Engineer: The target is an Hpt domain-containing protein from Cyanophyceae: MNVSSQPPNPPSTSQCSLILQIDWDHLHQLSDSDPEFEVQLLGLFVDDTDVHLIPLEDAIAHQQFDEIEKLAHYIKGASANVGVHGIYVSAEQLEIYAQHHQPDGLEHCYQAIAAHTHQLQTWVRSQQRPHPIDGCDNAPNPS

The starting design is a 65-residue minibinder: KKEKKKIIKEMIKIYQELKEIFKEILRELEYNKLFSSEEKKEMREIIEEMWKILMEAIFELLNEN

Modelled complex:
Amino acid sequence: MNVSSQPPNPPSTSQCSLILQIDWDHLHQLSDSDPEFEVQLLGLFVDDTDVHLIPLEDAIAHQQFDEIEKLAHYIKGASANVGVHGIYVSAEQLEIYAQHHQPDGLEHCYQAIAAHTHQLQTWVRSQQRPHPIDGCDNAPNPS
Amino acid sequence: KKEKKKIIKEMIKIYQELKEIFKEILRELEYNKLFSSEEKKEMREIIEEMWKILMEAIFELLNEN
Repeated sequence: MNVSSQPPNPPSTSQCSLILQIDWDHLHQLSDSDPEFEVQLLGLFVDDTDVHLIPLEDAIAHQQFDEIEKLAHYIKGASANVGVHGIYVSAEQLEIYAQHHQPDGLEHCYQAIAAHTHQLQTWVRSQQRPHPIDGCDNAPNPS
Repeated sequence: KKEKKKIIKEMIKIYQELKEIFKEILRELEYNKLFSSEEKKEMREIIEEMWKILMEAIFELLNEN
């Protein structure tokens, strides 16, 4: 199993939007359609979620269901704030598994949240680099 | 309007800079054997609550538009 410790090639803007199911209409409302600000808001969400993955992994390893539920609920709310549905769905499922004390589903949900967070992080960094990046499609605003 | 958006952008930058500091603190807590497991958990919980407060403040201001 290739659990990559090395970053893969960053996904294109279109692939990132599909995988993460980003609600661009919501982001446009938050940002007043400022694309640089939208990237900053997504970066904020990524940084916030990344910090919370540390205690979430620990809570899952020790089957601390109340803590897992609390963290999953928080990540769910944060993802809703920015409109990252791909993470929202995985966080909601994690919350449900924790509420029902179902340990078998926890790791899968955690890995999905972590993988999507890393994918979004890579995309955000590619949008904030100082030099031009080939293949930039001008993050299209899917309606 | 535009001044509020500019302030929010600066808050986001500060939040992101603080993220690196807090990640380093959490990592040191995990590797440092000077603190008990309960003390490490309490410190982690305080840091997590600070993150929650900062994040809520940013989005509360953002939603005021």

How does it sit?

Analyst: Two helices lie against the target. On the first, Lys5, Ile8 and Lys9 gather around target Phe37, and both lysines form salt bridges with target Asp34. Binder Ile12, Tyr15, Gln16 and Lys19 follow the target helix bearing Leu44, Asp47 and Asp48. On the second, Met55, Ile58, Phe59 and Leu62 cover a largely hydrophobic patch including target Leu41, Leu44 and Val82. All structures and outcomes here are computed predictions, untested by experiment.

Engineer: Compared with this starting template, does a binder with methionine in place of Ile12 and glutamine in place of Lys23 bind better?

Analyst: No, predicted binding is on a par, so the template stays. Met12 reaches beyond target Leu44 to Phe37, Gln40 and Leu41, while binder position 23 has no steady partner either way. Wider contact need not bring a gain.

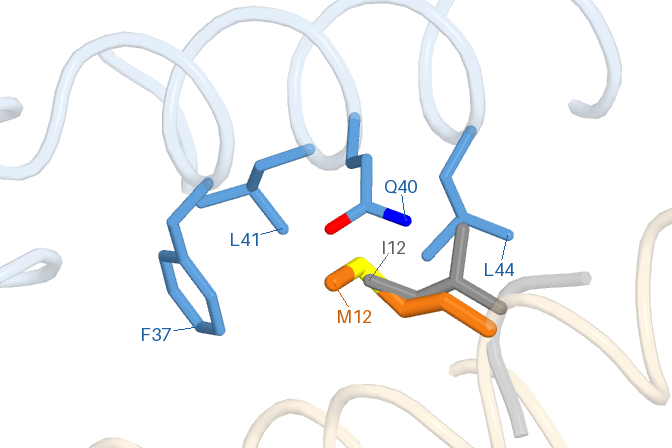
Methionine in place of Ile12 near target Phe37, Gln40, Leu41 and Leu44, with the old side chain gray, the new orange and the target's residues blue. Only one of the repeated predictions is pictured each time, with dashes for its possible hydrogen bonds; the discussion ignores those that don't recur across predictions.

Engineer: I only have budget for improvements. Does aspartate in place of Lys5, with tyrosine in place of Lys9, qualify?

Analyst: It doesn't; predicted binding falls sharply, and the binder cannot be placed reliably. Removing both positive partners of target Asp34 and adding a negative charge nearby is a plausible cause, though neither swap is isolated.

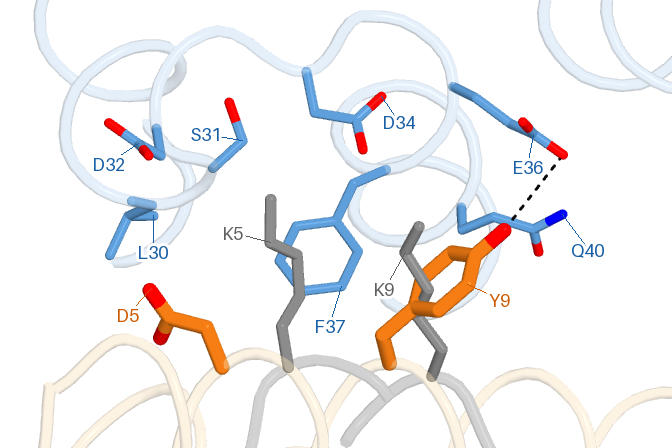
Aspartate in place of Lys5 and tyrosine in place of Lys9, near target Asp32, Asp34 and Phe37.

Engineer: Is arginine in place of Lys5 a neutral change?

Analyst: Yes, neutral in the prediction. Arg5 leaves target Asp34 and Phe37 for a salt bridge with target Asp32, apparently an even trade.

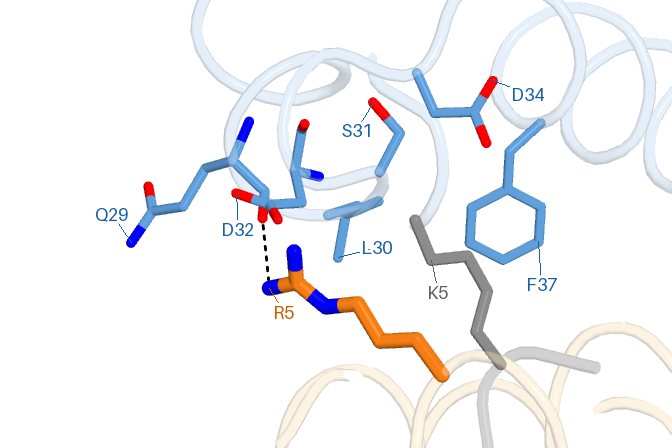
Arginine in place of Lys5, near target Asp32, Asp34 and Phe37.

Engineer: Does valine in place of Phe59 improve complementarity?

Analyst: No, modelled binding worsens, and no dependable arrangement emerges. Phe59 rests against target Leu44, Asn81 and Val82, and valine is probably too short to fill that space.

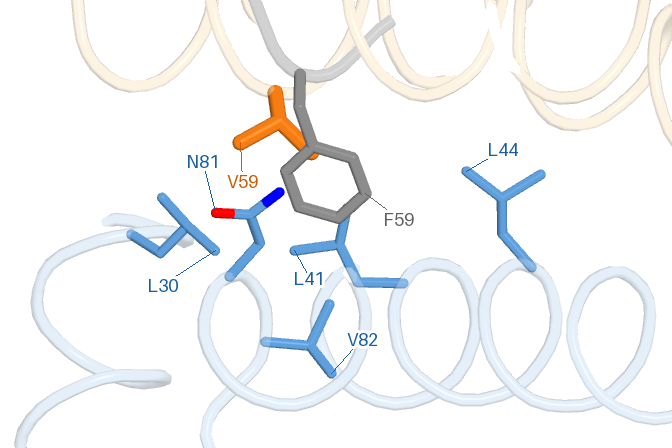
Valine in place of Phe59, near target Leu44, Asn81 and Val82.

Engineer: Would ordering glutamate in place of Lys19 give me a better binder?

Analyst: No, an equivalent one is expected. The swap gives up contact with target Val51 and turns a salt bridge with target Asp47 into a meeting of like charges. The contacts don't explain why that is tolerated.

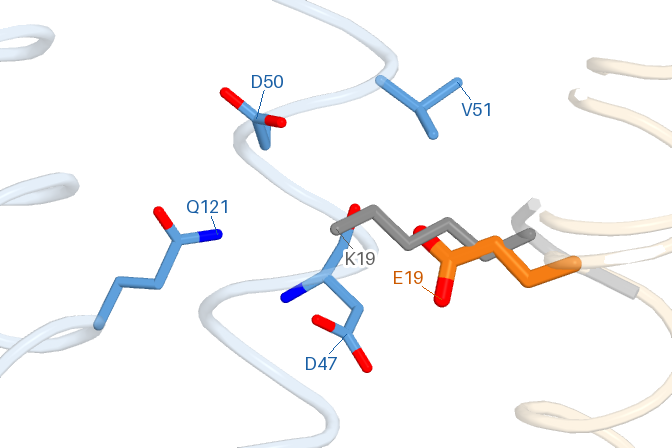
Glutamate in place of Lys19, near target Asp47, Asp50 and Val51.

Engineer: Against the template, does methionine in place of Phe59 improve binding?

Analyst: No, computed binding is about level. Met59 keeps only target Asn81 as a partner, yet avoids valine's penalty, suggesting that reach matters more here than an aromatic ring.

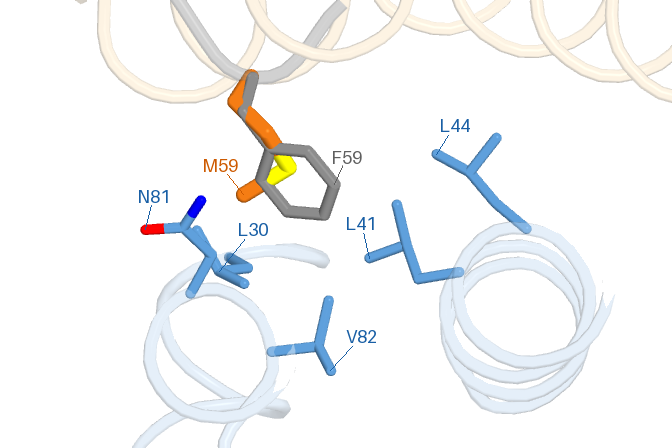
Methionine in place of Phe59, near target Leu44, Asn81 and Val82.

Engineer: Does histidine in place of Lys19 qualify for my budget?

Analyst: It qualifies; predicted binding goes up, and this becomes the template. His19 stays against target Asp47 and Val51, exchanging the salt bridge for a hydrogen bond to that aspartate's backbone. Binder Lys9 also gains target Gln40, while binder Phe59 loses target Leu44. The compact polar ring may fit better than a flexible charged chain.

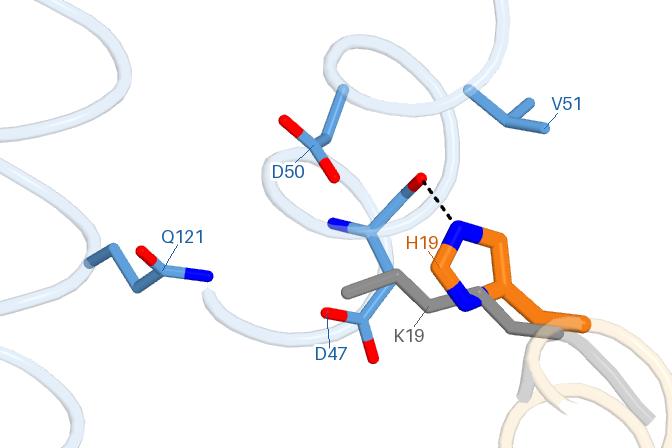
Histidine in place of Lys19, near target Asp47, Asp50 and Val51.

Engineer: Is asparagine in place of Tyr15, with phenylalanine in place of Lys23, neutral?

Analyst: No, it is predicted to be detrimental. Asn15 keeps target Leu44 but loses tyrosine's packing and hydrogen bond with target Asp48. In this template Lys23 pairs with target Asp50 and touches Val51, whereas Phe23 meets target Ile54 instead. Either loss could be responsible.

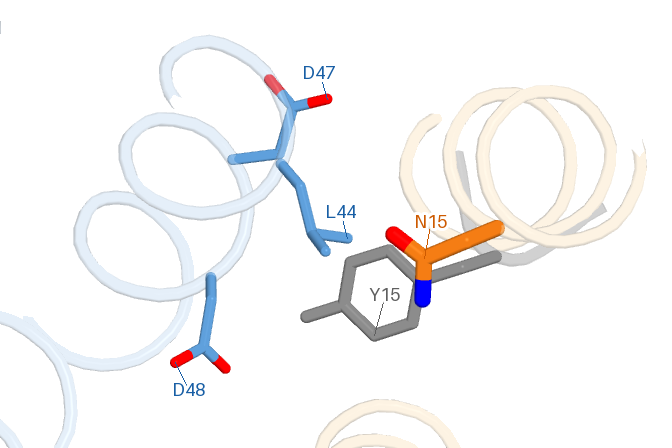
Asparagine in place of Tyr15, near target Leu44, Asp47 and Asp48.

Engineer: Does arginine in place of Tyr15, with glutamine in place of Lys23, improve the fit?

Analyst: No, modelled binding worsens. Arg15 gains a salt bridge with target Asp48, but Gln23 loses the one with target Asp50, and binder His19 loses its backbone hydrogen bond. The new charge pair seemingly cannot compensate.

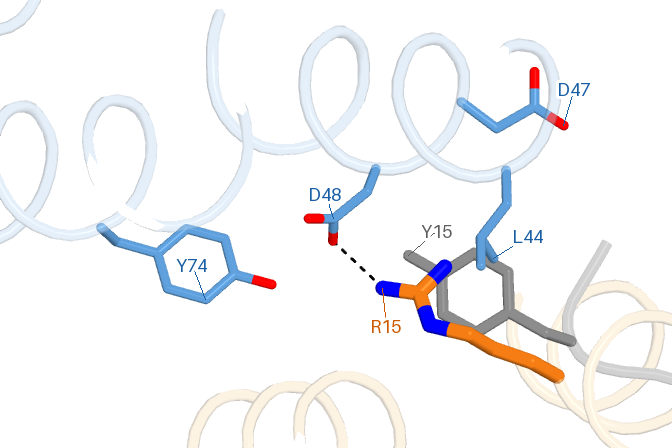
Arginine in place of Tyr15, near target Leu44, Asp47 and Asp48.

Engineer: Would arginine in place of Lys23 and lysine in place of Met55 give me a better binder?

Analyst: No, a worse one is expected. Arg23 keeps the bridge to target Asp50 but leaves Val51. Lys55 bonds with target Asp48 and Tyr74 while abandoning Leu44. Lost hydrophobic contact may outweigh the polar gains, though this round cannot separate the swaps.

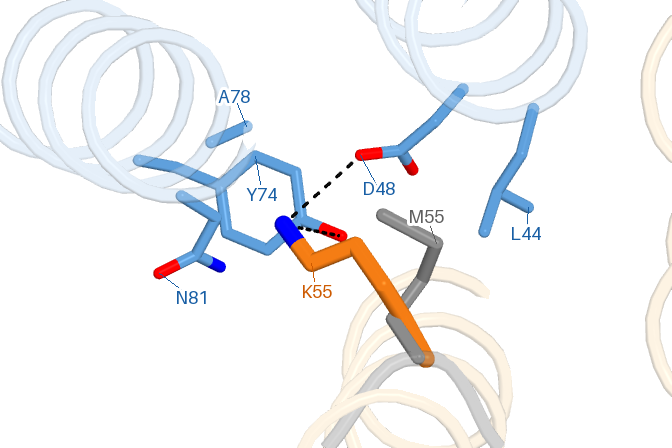
Lysine in place of Met55, near target Leu44, Asp48 and Tyr74.

Engineer: Does tryptophan in place of both Tyr15 and Phe59 improve on the template?

Analyst: No, predicted binding is comparable. Trp15 lies along target Leu44, Asp47 and Asp48 without tyrosine's hydrogen bond, and Trp59 keeps target Asn81 and Val82. There seems to be room for larger rings, although binder Lys23 loses its partners.

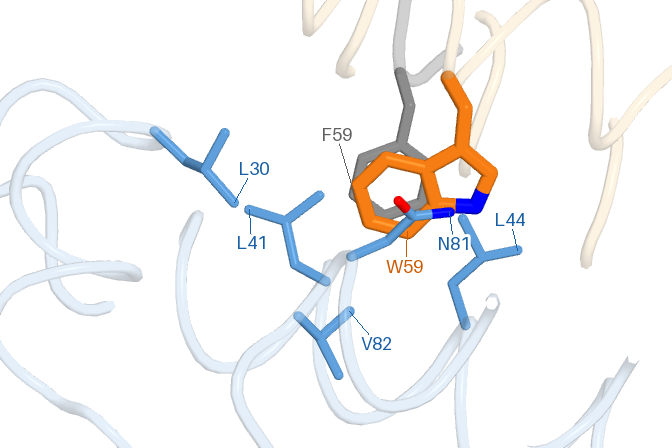
Tryptophan in place of Phe59, near target Leu44, Asn81 and Val82.

Engineer: Does phenylalanine in place of Met55 earn a place in my budget?

Analyst: It doesn't; computed binding is flat. Phe55 retains target Leu44 and Asp48 and adds Phe45, Ala78 and Asn81. Losses elsewhere may offset this, as binder Lys23 leaves target Val51 and binder Leu62 leaves target Leu30.

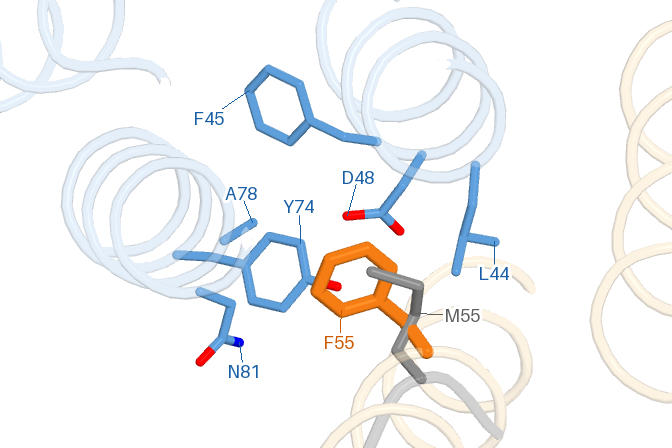
Phenylalanine in place of Met55, near target Leu44, Phe45, Ala78 and Asn81.

Engineer: Is aspartate in place of Lys1 neutral?

Analyst: Yes, it is predicted to be neutral. Neither residue at this loop end of the binder makes lasting contact with the target, which probably explains why reversing the charge matters little.

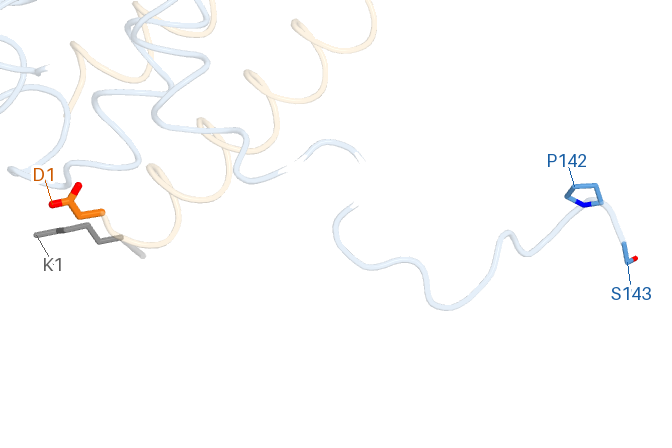
Aspartate in place of Lys1, shown with target Pro142 and Ser143.

Engineer: Do leucine in place of Glu48 and glutamine in place of Lys52 improve complementarity?

Analyst: Yes, modelled binding improves, and both swaps enter the template. On the second helix, Leu48 settles against target Pro55, which glutamate only grazed. Gln52 keeps target Tyr74 and adds a hydrogen bond to target His52. Binder Lys23 and Leu26 also reach target Ile54, though binder His19 loses its backbone bond. Either the hydrophobic match or the new hydrogen bond could drive the gain.

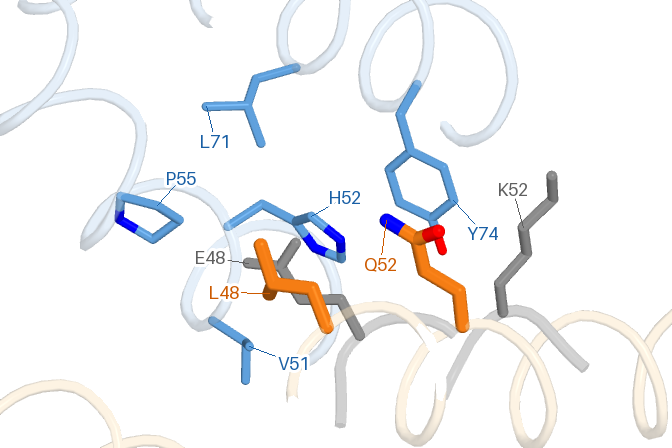
Leucine in place of Glu48 and glutamine in place of Lys52, near target His52, Pro55 and Tyr74.

Engineer: Would ordering glutamine in place of Lys5 and lysine in place of Arg27 get me a better binder?

Analyst: No, the prediction is an equivalent one. Gln5 loses the bridge to target Asp34 but keeps target Phe37 and a hydrogen bond to the backbone of target Ser31. Lys27 leans on target Ile54 as arginine does. Charge at binder position 5 appears dispensable.

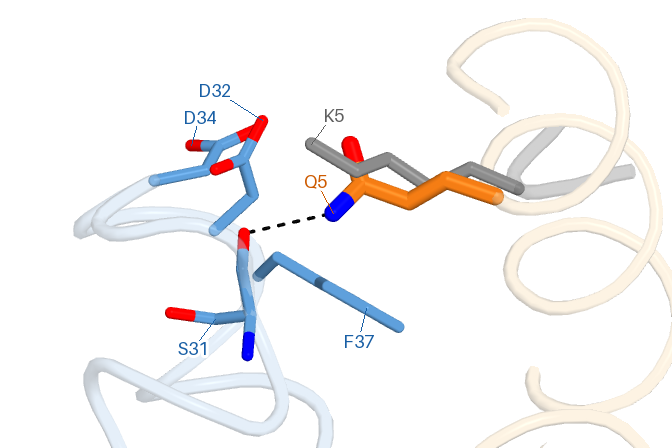
Glutamine in place of Lys5, near target Ser31, Asp34 and Phe37.

Engineer: Compared with the template, does histidine in place of Arg44 improve binding?

Analyst: No, predicted binding declines. Arg44, on the second helix, lies against target Pro55, which the shorter histidine only skims. Binder Lys23 and Arg27 also lose packing, although binder His19 regains its backbone bond. Arginine's reach may help seat this end.

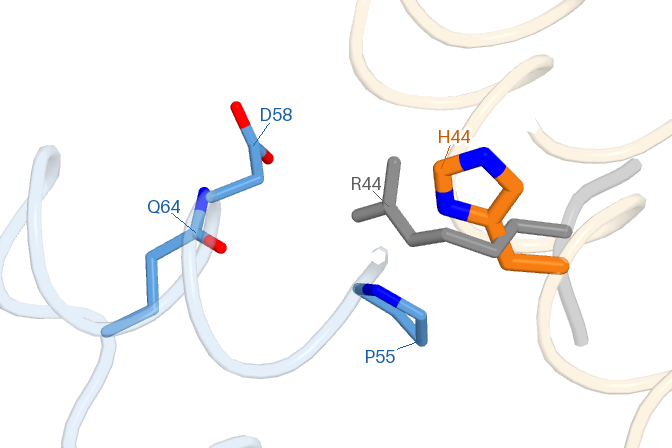
Histidine in place of Arg44, near target Pro55, Asp58 and Gln64.

Engineer: Does histidine in place of Tyr15 qualify as worth buying?

Analyst: It qualifies; computed binding rises, and His15 joins the template. It keeps target Leu44 and Asp48 and adds Asp47, while binder Glu30 reaches target Asp58. The hydrogen bonds from binder Tyr15 and Gln16 disappear, so the gain may come from how the smaller ring fits.

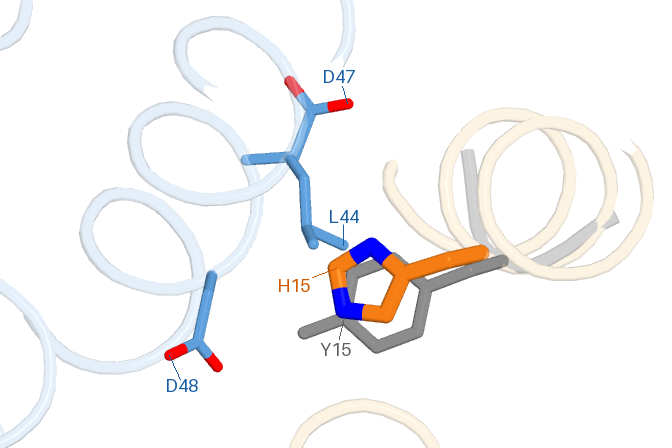
Histidine in place of Tyr15, near target Leu44, Asp47 and Asp48.

Engineer: Is lysine in place of Trp51 a neutral swap?

Analyst: No, it is predicted to be severely detrimental. From the second helix, Trp51 covers target Asp48 and Val51 and hydrogen-bonds to that aspartate. Lysine keeps only the valine. Binder His15 also loses target Asp47 and Asp48, and binder His19 loses a hydrogen bond to target Asp50, suggesting that tryptophan supports the surrounding interface.

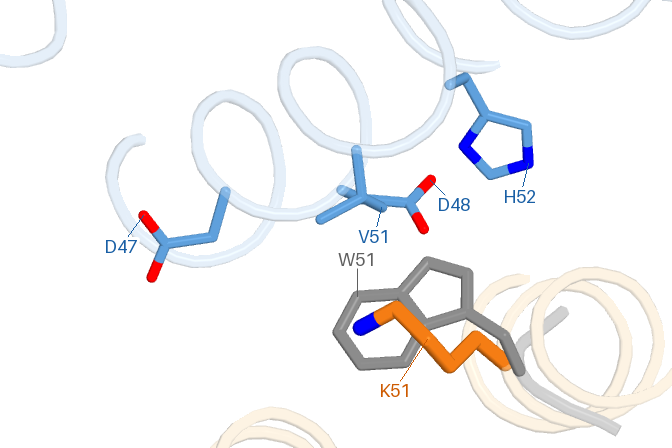
Lysine in place of Trp51, near target Asp47, Asp48 and Val51.

Engineer: Do glutamine in place of Glu30 and leucine in place of Lys41 improve complementarity?

Analyst: Yes, modelled binding improves, and both swaps are kept. Gln30 stays against target Asp58 without glutamate's like charge. Binder Leu41 still touches target Glu67, whose salt bridge passes from binder Lys41 to Arg44. Relieved repulsion is a plausible reason, but this round isolates neither swap.

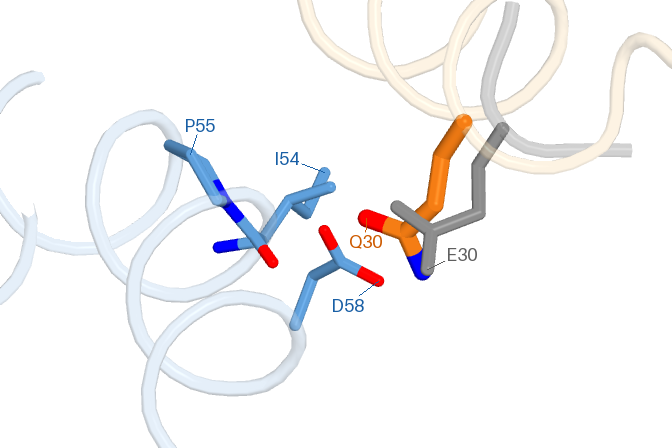
Glutamine in place of Glu30, near target Ile54, Pro55 and Asp58.

Engineer: Which design comes out best overall?

Analyst: That template, which is predicted to bind far better than the start. It carries His15, His19, Gln30, Leu41, Leu48 and Gln52: KKEKKKIIKEMIKIHQELHEIFKEILRELQYNKLFSSEEKLEMREIILEMWQILMEAIFELLNEN

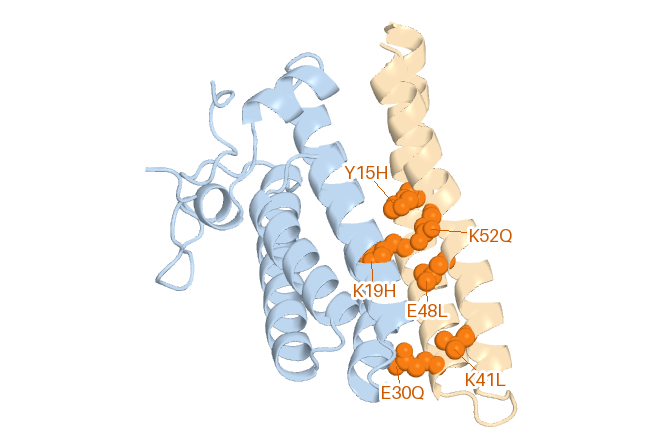
The whole final complex, with the target pale blue, the binder pale orange and side chains that differ from the start as orange spheres.

Engineer: What does this target want from a binder?

Analyst: At the centre, the predictions favor rings that can both pack and hydrogen-bond: binder Trp51, His15 and His19, against the target stretch from Leu44 to Val51. Beside them, hydrophobic binder residues at 8, 12, 55, 58, 59 and 62 cover target Phe37, Leu44 and Val82, though extra bulk brings no clear gain where tried.

Farther out, they favor positive side chains at binder positions 9, 23 and 44, facing target aspartates and Glu67. Leucine at binder 48 suits target Pro55, and glutamines at binder 30 and 52 suit target Asp58 and His52. Most of that evidence comes from paired swaps, so it is less certain.

The predictions argue against shortening binder Phe59 or Arg44 and against removing both positive charges near target Asp34. They also disfavor trading central packing for charge: every design with lysine or arginine at binder 15, 51 or 55 fares worse, despite the nearby target Asp48.